The starting design is an antibody Fv, made of a heavy chain (HC) and a light chain (LC), set against a bacterial DUF5666 domain-containing protein. All structures and outcomes here are computed, and none has been measured.

Target: MKRLQGVITFKDIGRGTWEFLSKDGQRYEIVGGDESLYQDGQQVTIRGNILKDAMSAGNIGPIFEVQSIED

Starting design: VH: EVQLVESGGGLVKPGGSLKLSCAASGFTFSRYDMSWVRQTPEKRLEWVATIRAYGGRTYYPDSVKGRFTISRDNAKNSLYLQMSSLRSEDTAMYYCAREYSPASIYRGMQYWGQGTSVTVSS VL: EIVLTQSPALMAASPGEKVTITCSVSLSISTRYFFWYQQKSETSPKPWIYGASKLASGVPVRFSGSGSGTSYSLTISSMEAEDAATYYCQQSQTYPMTFGGGTKLEIK

Numbering is sequential along each chain, and residues without an HC or LC prefix are the target's. CDR-H2 covers F10, W18, D40 and the loop holding D12. The neighbouring R15 forms a salt bridge with HC E99 and also meets CDR-L3. CDR-H3 lies along V31, G32 and Y38, CDR-H1 rests on helical E35 and S36, and CDR-L1 reaches E29 and M55. This design is the first lead.

Q: In CDR-H2, HC R52 packs on F10, forms a salt bridge with D12 and hydrogen-bonds to the backbone of G14 and R15. HC Y59 hydrogen-bonds to D12. Does HC R52E+Y59E enhance predicted binding?

A: No, it is diminished. HC E52 puts a negative charge near D12, and HC E59 finds no steady contact. Trading attraction for repulsion is the likely cost.

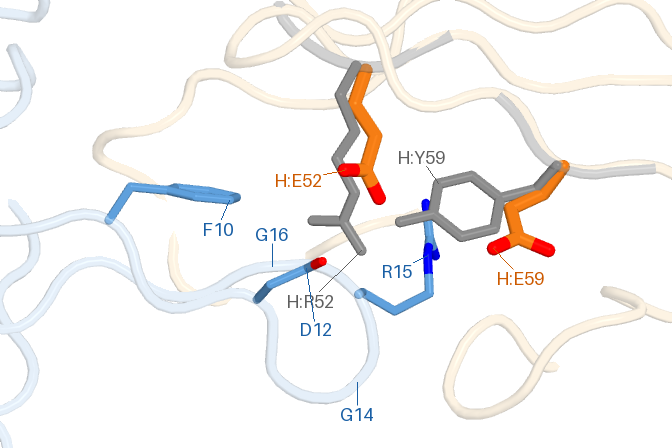
HC R52E+Y59E near target F10, D12, G14 and R15, with old side chains gray, new ones orange and target residues blue. Here and below, any dashes link polar atoms that lie close in one sampled model; the text follows the consensus of the predictions, so the two can differ.

Q: HC Y54 packs on F10, W18 and D40 and hydrogen-bonds to D40, while LC M97 in CDR-L3 lies against R15. Is it correct that HC Y54Q + LC M97L outperforms the current lead?

A: Correct, it is predicted to bind better and becomes the lead. HC Q54 keeps F10 and W18 but leaves D40, and LC L97 still packs on R15. The D40 bond appears dispensable, though the contacts do not explain the gain.

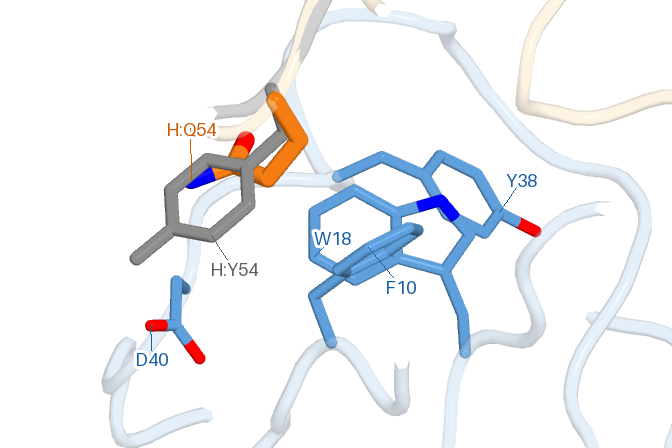
HC Y54Q beside target F10, W18, Y38 and D40.

Q: HC R57 packs on D12 and pairs with its charge. HC A103, in CDR-H3, packs on G32 and Y38 and bonds backbone to backbone with G32. How should HC R57L+A103S rank against the current lead?

A: Below it in predicted binding. HC L57 still touches D12 but cannot form a salt bridge, while HC S103 keeps the alanine's contacts. The lost charge pair may matter, as may a hydroxyl at a snug site.

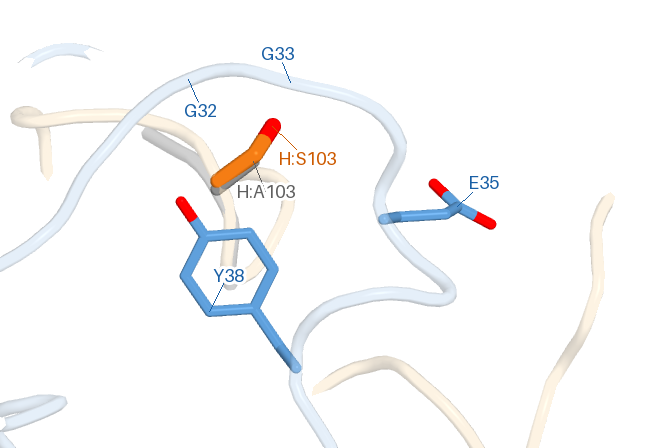
HC A103S beside target G32, G33, E35 and Y38.

Q: HC S101 only grazes E35, and HC A103 sits against G32 and Y38. Does HC S101N+A103G enhance predicted binding?

A: No, it falls. HC N101 stays marginal. HC G103 keeps the backbone bond but loses the packing, although HC P102 gains contact with E35. Removing the methyl probably leaves a gap and loosens the loop.

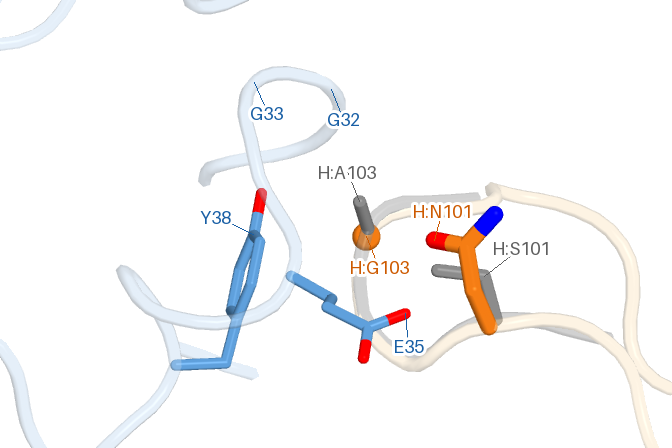
HC S101N+A103G near target G32, E35 and Y38.

Q: HC R52 engages F10, D12, G14 and R15, while LC Y33 in CDR-L1 just brushes R15 and A57. Does HC R52E + LC Y33W outperform the current lead?

A: No, it is predicted to do far worse. The mutant has no reliable placement on the target, so its contacts cannot be read. An acid facing D12 is again a suspect, but the bulky tryptophan may contribute.

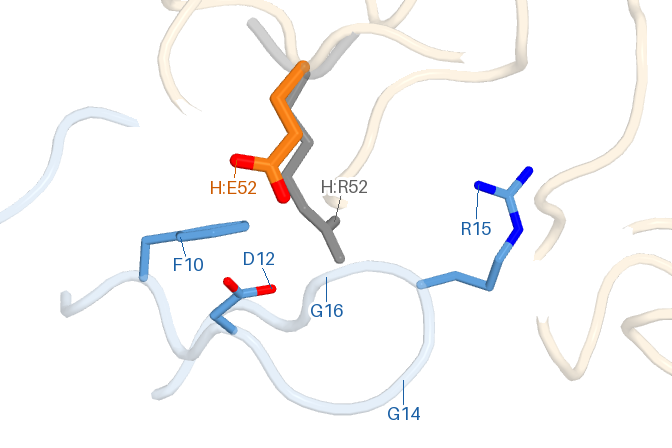
HC R52E, with the mutant laid onto the earlier design's pose, near target F10, D12, G14 and R15.

Q: In CDR-H1, HC R31 packs on E35 and S36 and forms a salt bridge with E35. HC G108 in CDR-H3 scarcely reaches R15. Where does HC R31Q+G108L rank against the current lead?

A: Far below it in predicted binding. HC Q31 retains only packing on E35, HC L108 makes no lasting contact, and the positive charges of HC R52 and target R15 now lie close. The missing salt bridge could be responsible, or leucine could distort a loop that needs glycine.

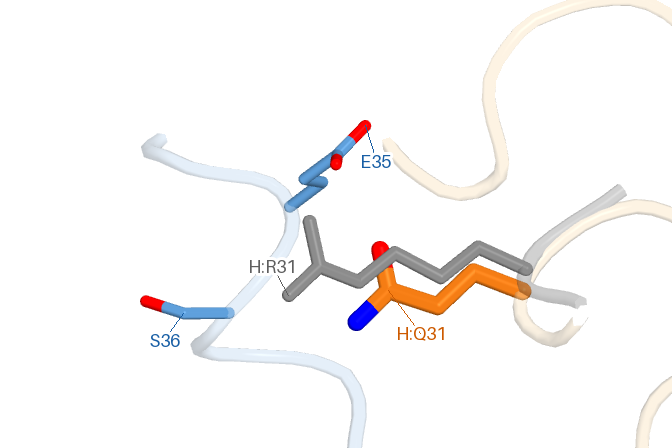
HC R31Q beside target E35 and S36.

Q: HC R52 spans F10 and the D12 loop, and the backbone of LC S92 in CDR-L3 hydrogen-bonds to R15. Is predicted binding enhanced by HC R52T + LC S92Y?

A: No, it is greatly diminished, and the docking is too uncertain to assign contacts. Threonine lacks arginine's reach and charge, and tyrosine might crowd R15, but both explanations are tentative.

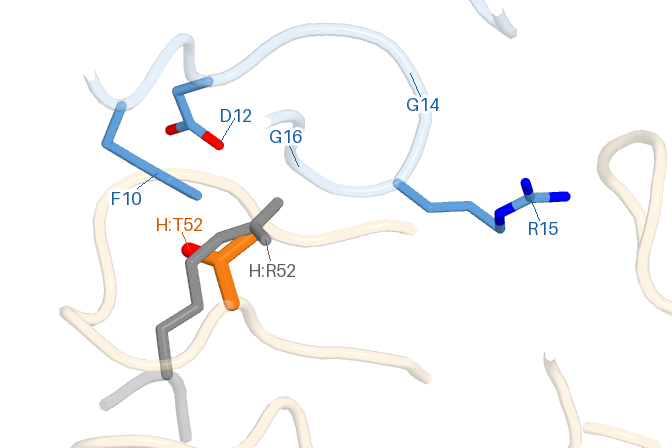
HC R52T near target F10, D12, G14 and R15.

Q: HC P102 in CDR-H3 rests on Y38, and LC Y33 lightly touches R15 and A57. Is it correct that HC P102Y + LC Y33F outperforms the current lead?

A: Incorrect, its predicted binding is much weaker. HC Y102 packs on E35 and Y38, LC F33 packs on A57, and the backbone of HC R107 bonds to R15. However, HC R31 stops packing on S36 and HC Y32 on E35. The large ring may displace CDR-H1 while giving up proline's rigidity.

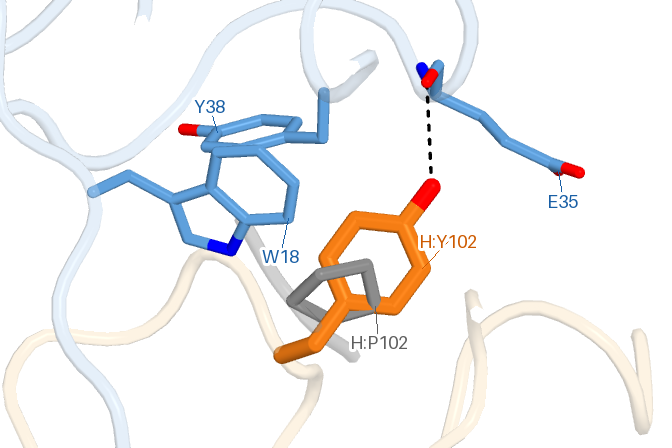
HC P102Y among target W18, E35 and Y38.

Q: Neither HC G55 in CDR-H2 nor HC Q110 in CDR-H3 has a steady target contact. How should HC G55N+Q110E rank against the current lead?

A: Above it in predicted binding, so both swaps are kept. HC N55 hydrogen-bonds to D12, while HC Y59 loses its bond there and HC R52 lets go of R15. HC E110 remains out of contact. An amide donor suits D12, but with one bond replacing another, the source of the gain is uncertain.

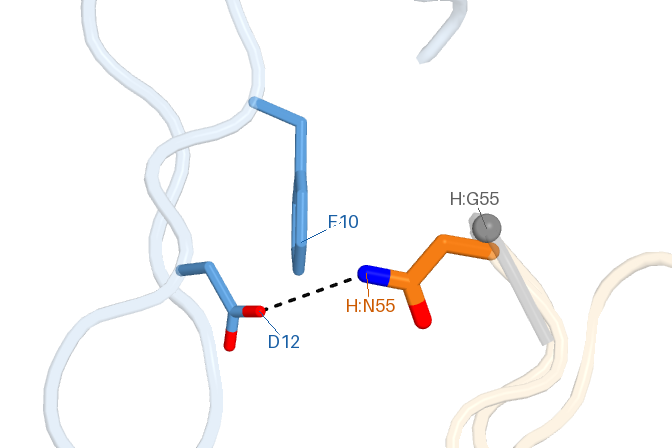
HC G55N beside target F10 and D12.

Q: HC R52 now holds F10, D12 and the G14 backbone, and HC Q54 packs on F10 and W18. Does HC R52N+Q54L enhance predicted binding?

A: No, it drops sharply. HC L54 keeps its packing and adds D40, but HC N52 merely skims F10. The bonds from HC N55 to D12 and from LC R32 to M55 also vanish. A short, neutral side chain probably cannot replace the arginine.

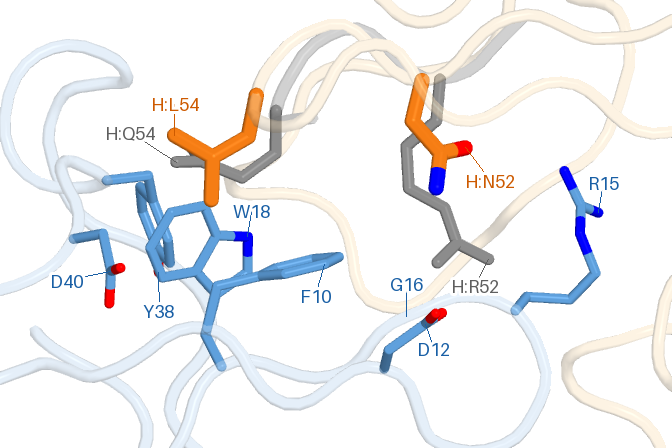
HC R52N+Q54L near target F10, D12, W18 and D40.

Q: HC Y32 packs on and hydrogen-bonds to E35, and LC Y95 in CDR-L3 does the same with R15. Does HC Y32F + LC Y95N outperform the current lead?

A: No, it is predicted to fall far short. HC F32 keeps only the packing, and LC N95 only the hydrogen bond. LC S92 releases R15, although HC R52 regains the R15 backbone and HC Y59 regains D12. Losing either the hydroxyl at E35 or the ring against R15 could explain the drop.

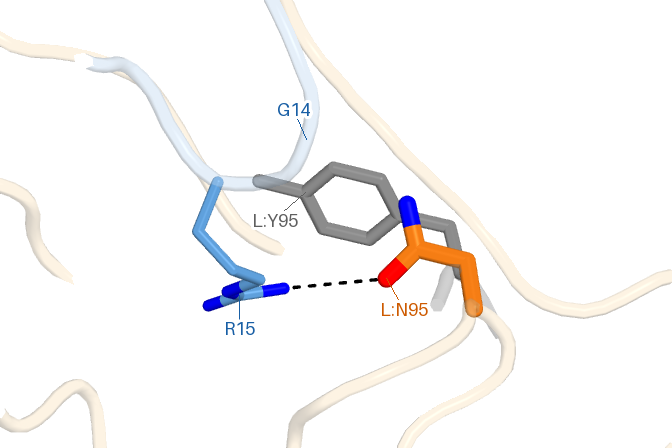
LC Y95N beside target G14 and R15.

Q: In CDR-H3, HC I105 packs on V31 and HC R107 on R15. Where does HC I105L+R107K rank against the current lead?

A: Above it in predicted binding, and it takes over as lead. HC L105 reaches A54 and I63 as well as V31, while HC K107 stays against R15. Leucine branches farther from the backbone and probably fills this hydrophobic patch better, though the lysine may also help.

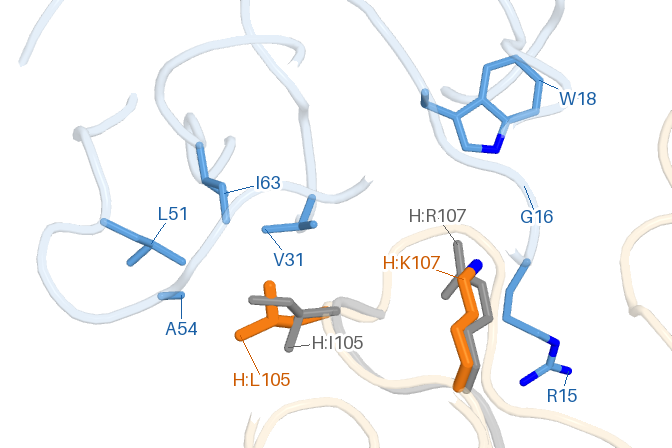
HC I105L+R107K near target R15, V31, A54 and I63.

Q: HC A103 bonds to G32 and packs on G32 and Y38, while LC S92 holds R15 through its backbone. Is predicted binding enhanced by HC A103S + LC S92Q?

A: No, it is reduced. HC S103 preserves those contacts and LC Q92 adds a hydrogen bond to R15, while HC P102 loses the packing on E35 that it has in the lead. The contacts explain little, but both mutants with HC S103 decline, hinting that a nonpolar methyl fits better.

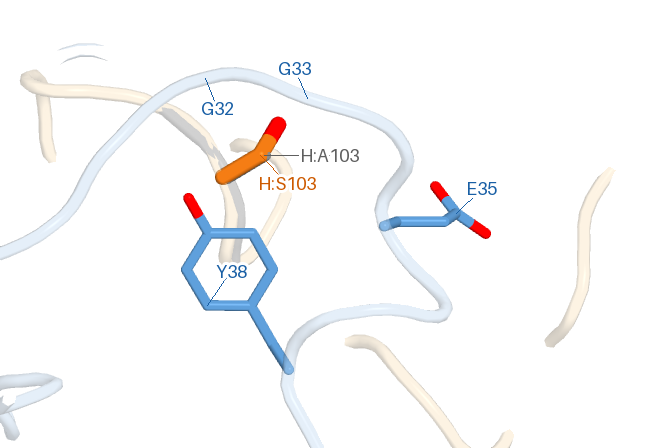
HC A103S against target G32, G33, E35 and Y38.

Q: HC S101 sits at the fringe of E35, and LC S92 makes its backbone bond to R15. Is it correct that HC S101Q + LC S92R outperforms the current lead?

A: Incorrect, it is predicted to bind far more weakly. HC Q101 only grazes W18. LC R92 keeps the backbone bond but brings a positive charge next to R15. HC Y106 gains V31, yet packing is lost between HC A103 and G32, HC L105 and A54, and HC K107 and R15. Charge repulsion and an unsettled CDR-H3 are plausible causes.

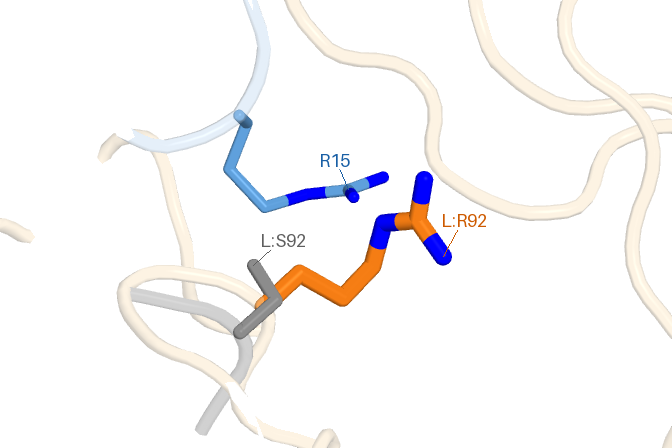
LC S92R beside target R15.

Q: HC S104 in CDR-H3 makes only glancing contact with V31, and the LC S92 backbone bonds to R15. How should HC S104R + LC S92A rank against the current lead?

A: Below it in predicted binding. HC R104 remains peripheral, LC A92 keeps the bond, and HC P102 slips off E35. These small changes offer no clear explanation.

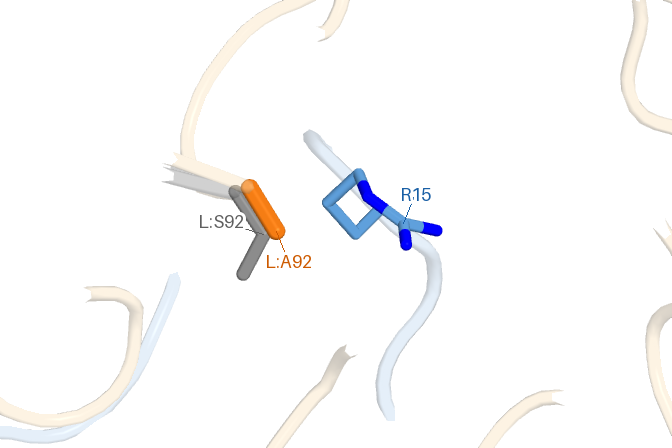
LC S92A beside target R15.

Q: HC Y32 packs on and bonds to E35, while HC R52 grips F10, D12 and G14. Does HC Y32D+R52L enhance predicted binding?

A: No, it is diminished. HC D32 has no stable contact, and HC L52 only brushes F10, D12 and R15. HC N55 loses D12 and HC P102 loses E35. Neither an acid nor a hydrocarbon can donate hydrogen bonds to these carboxylates, which likely weakens both sites.

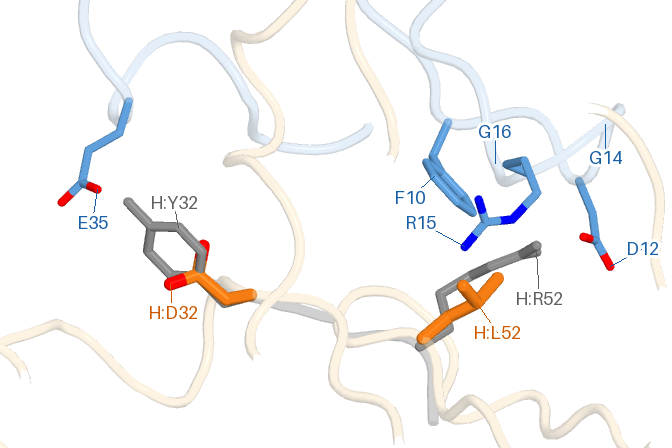
HC Y32D+R52L near target F10, D12, R15 and E35.

Q: HC N55 hydrogen-bonds to D12, and LC Y95 both bonds to and packs on R15. Does HC N55S + LC Y95F outperform the current lead?

A: No, predicted binding is on par, and the lead stays. HC S55 hardly touches D12, and LC F95 keeps the packing without the bond. Neither hydrogen bond seems essential. Set beside the mutant carrying LC Y95N, this suggests that the ring matters more than its hydroxyl.

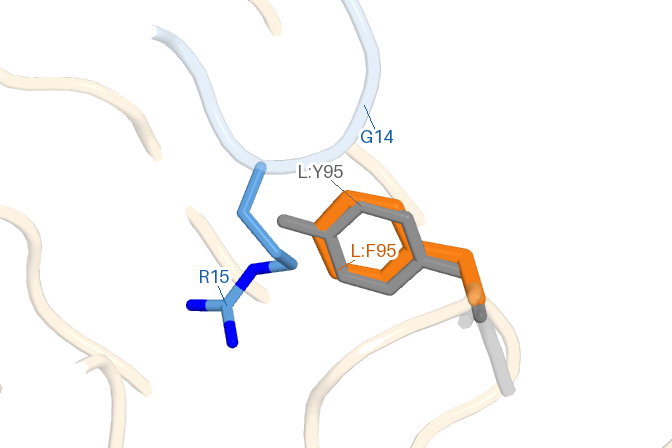
LC Y95F beside target G14 and R15.

Q: HC Y32 lies against E35 and bonds to it. LC R32, in CDR-L1, forms a salt bridge with E29 and hydrogen-bonds to the M55 backbone. Where does HC Y32K + LC R32W rank against the current lead?

A: Far below it in predicted binding. HC K32 forms a salt bridge with E35 as HC R31 loses its own. LC W32 gives up E29 and M55 to pack on A54, which HC L105 leaves. HC R52 also releases G14. New bonds from HC S101 to E35 and from the HC K107 backbone to R15 do not compensate. The new side chains seem largely to displace existing partners, leaving E29 without its salt bridge.

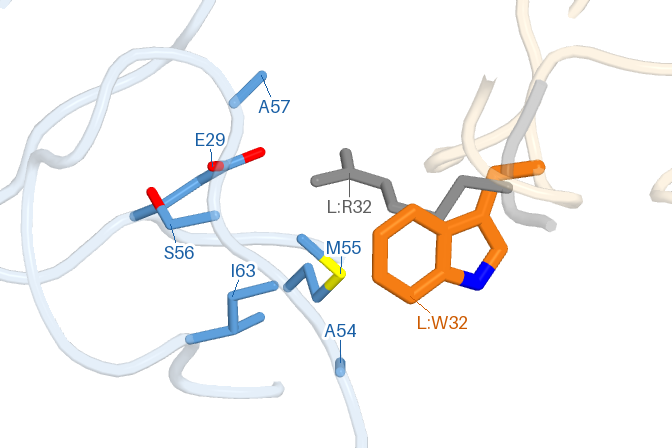
LC R32W near target E29, A54, M55 and I63.

The best design overall carries HC Y54Q+G55N+I105L+R107K+Q110E and LC M97L. It is predicted to bind far better than the start, with a confidently modelled interface.

Final design: VH: EVQLVESGGGLVKPGGSLKLSCAASGFTFSRYDMSWVRQTPEKRLEWVATIRAQNGRTYYPDSVKGRFTISRDNAKNSLYLQMSSLRSEDTAMYYCAREYSPASLYKGMEYWGQGTSVTVSS VL: EIVLTQSPALMAASPGEKVTITCSVSLSISTRYFFWYQQKSETSPKPWIYGASKLASGVPVRFSGSGSGTSYSLTISSMEAEDAATYYCQQSQTYPLTFGGGTKLEIK

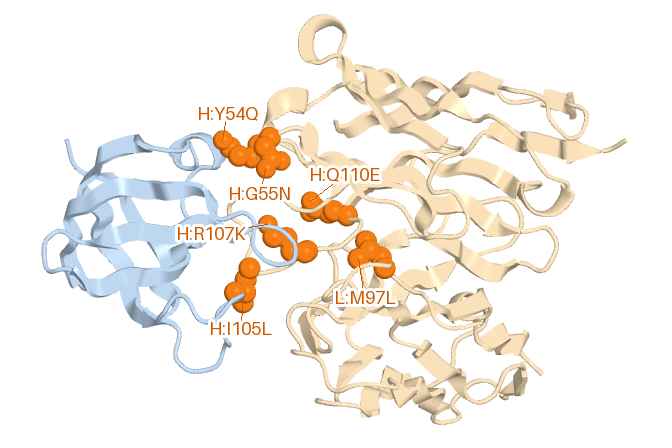
The final complex, with the target pale blue, the binder pale orange and side chains that differ from the start as orange spheres.

Because swaps come in pairs, preferences at single positions are inferences. The predictions favor long, positive side chains facing the target's acids: HC R52 and HC R57 at D12, HC R31 at E35, and LC R32 at E29. The case is strongest for HC R52, since every mutant replacing it declines. HC Y32 supports E35 with both ring and hydroxyl. Around R15, the favored arrangement is the acid HC E99, an aromatic ring at LC 95, serine at LC 92, and packing from HC K107 and LC L97.

The predictions also favor compact HC P102 and HC A103 against Y38 and G32, leucine at HC 105 over V31, A54 and I63, and glutamine at HC 54 on F10 and W18. They argue against acids facing D12 or E35, added positive charge at LC 92, bulky replacements at HC 102 or HC 108, and new contacts that displace established ones.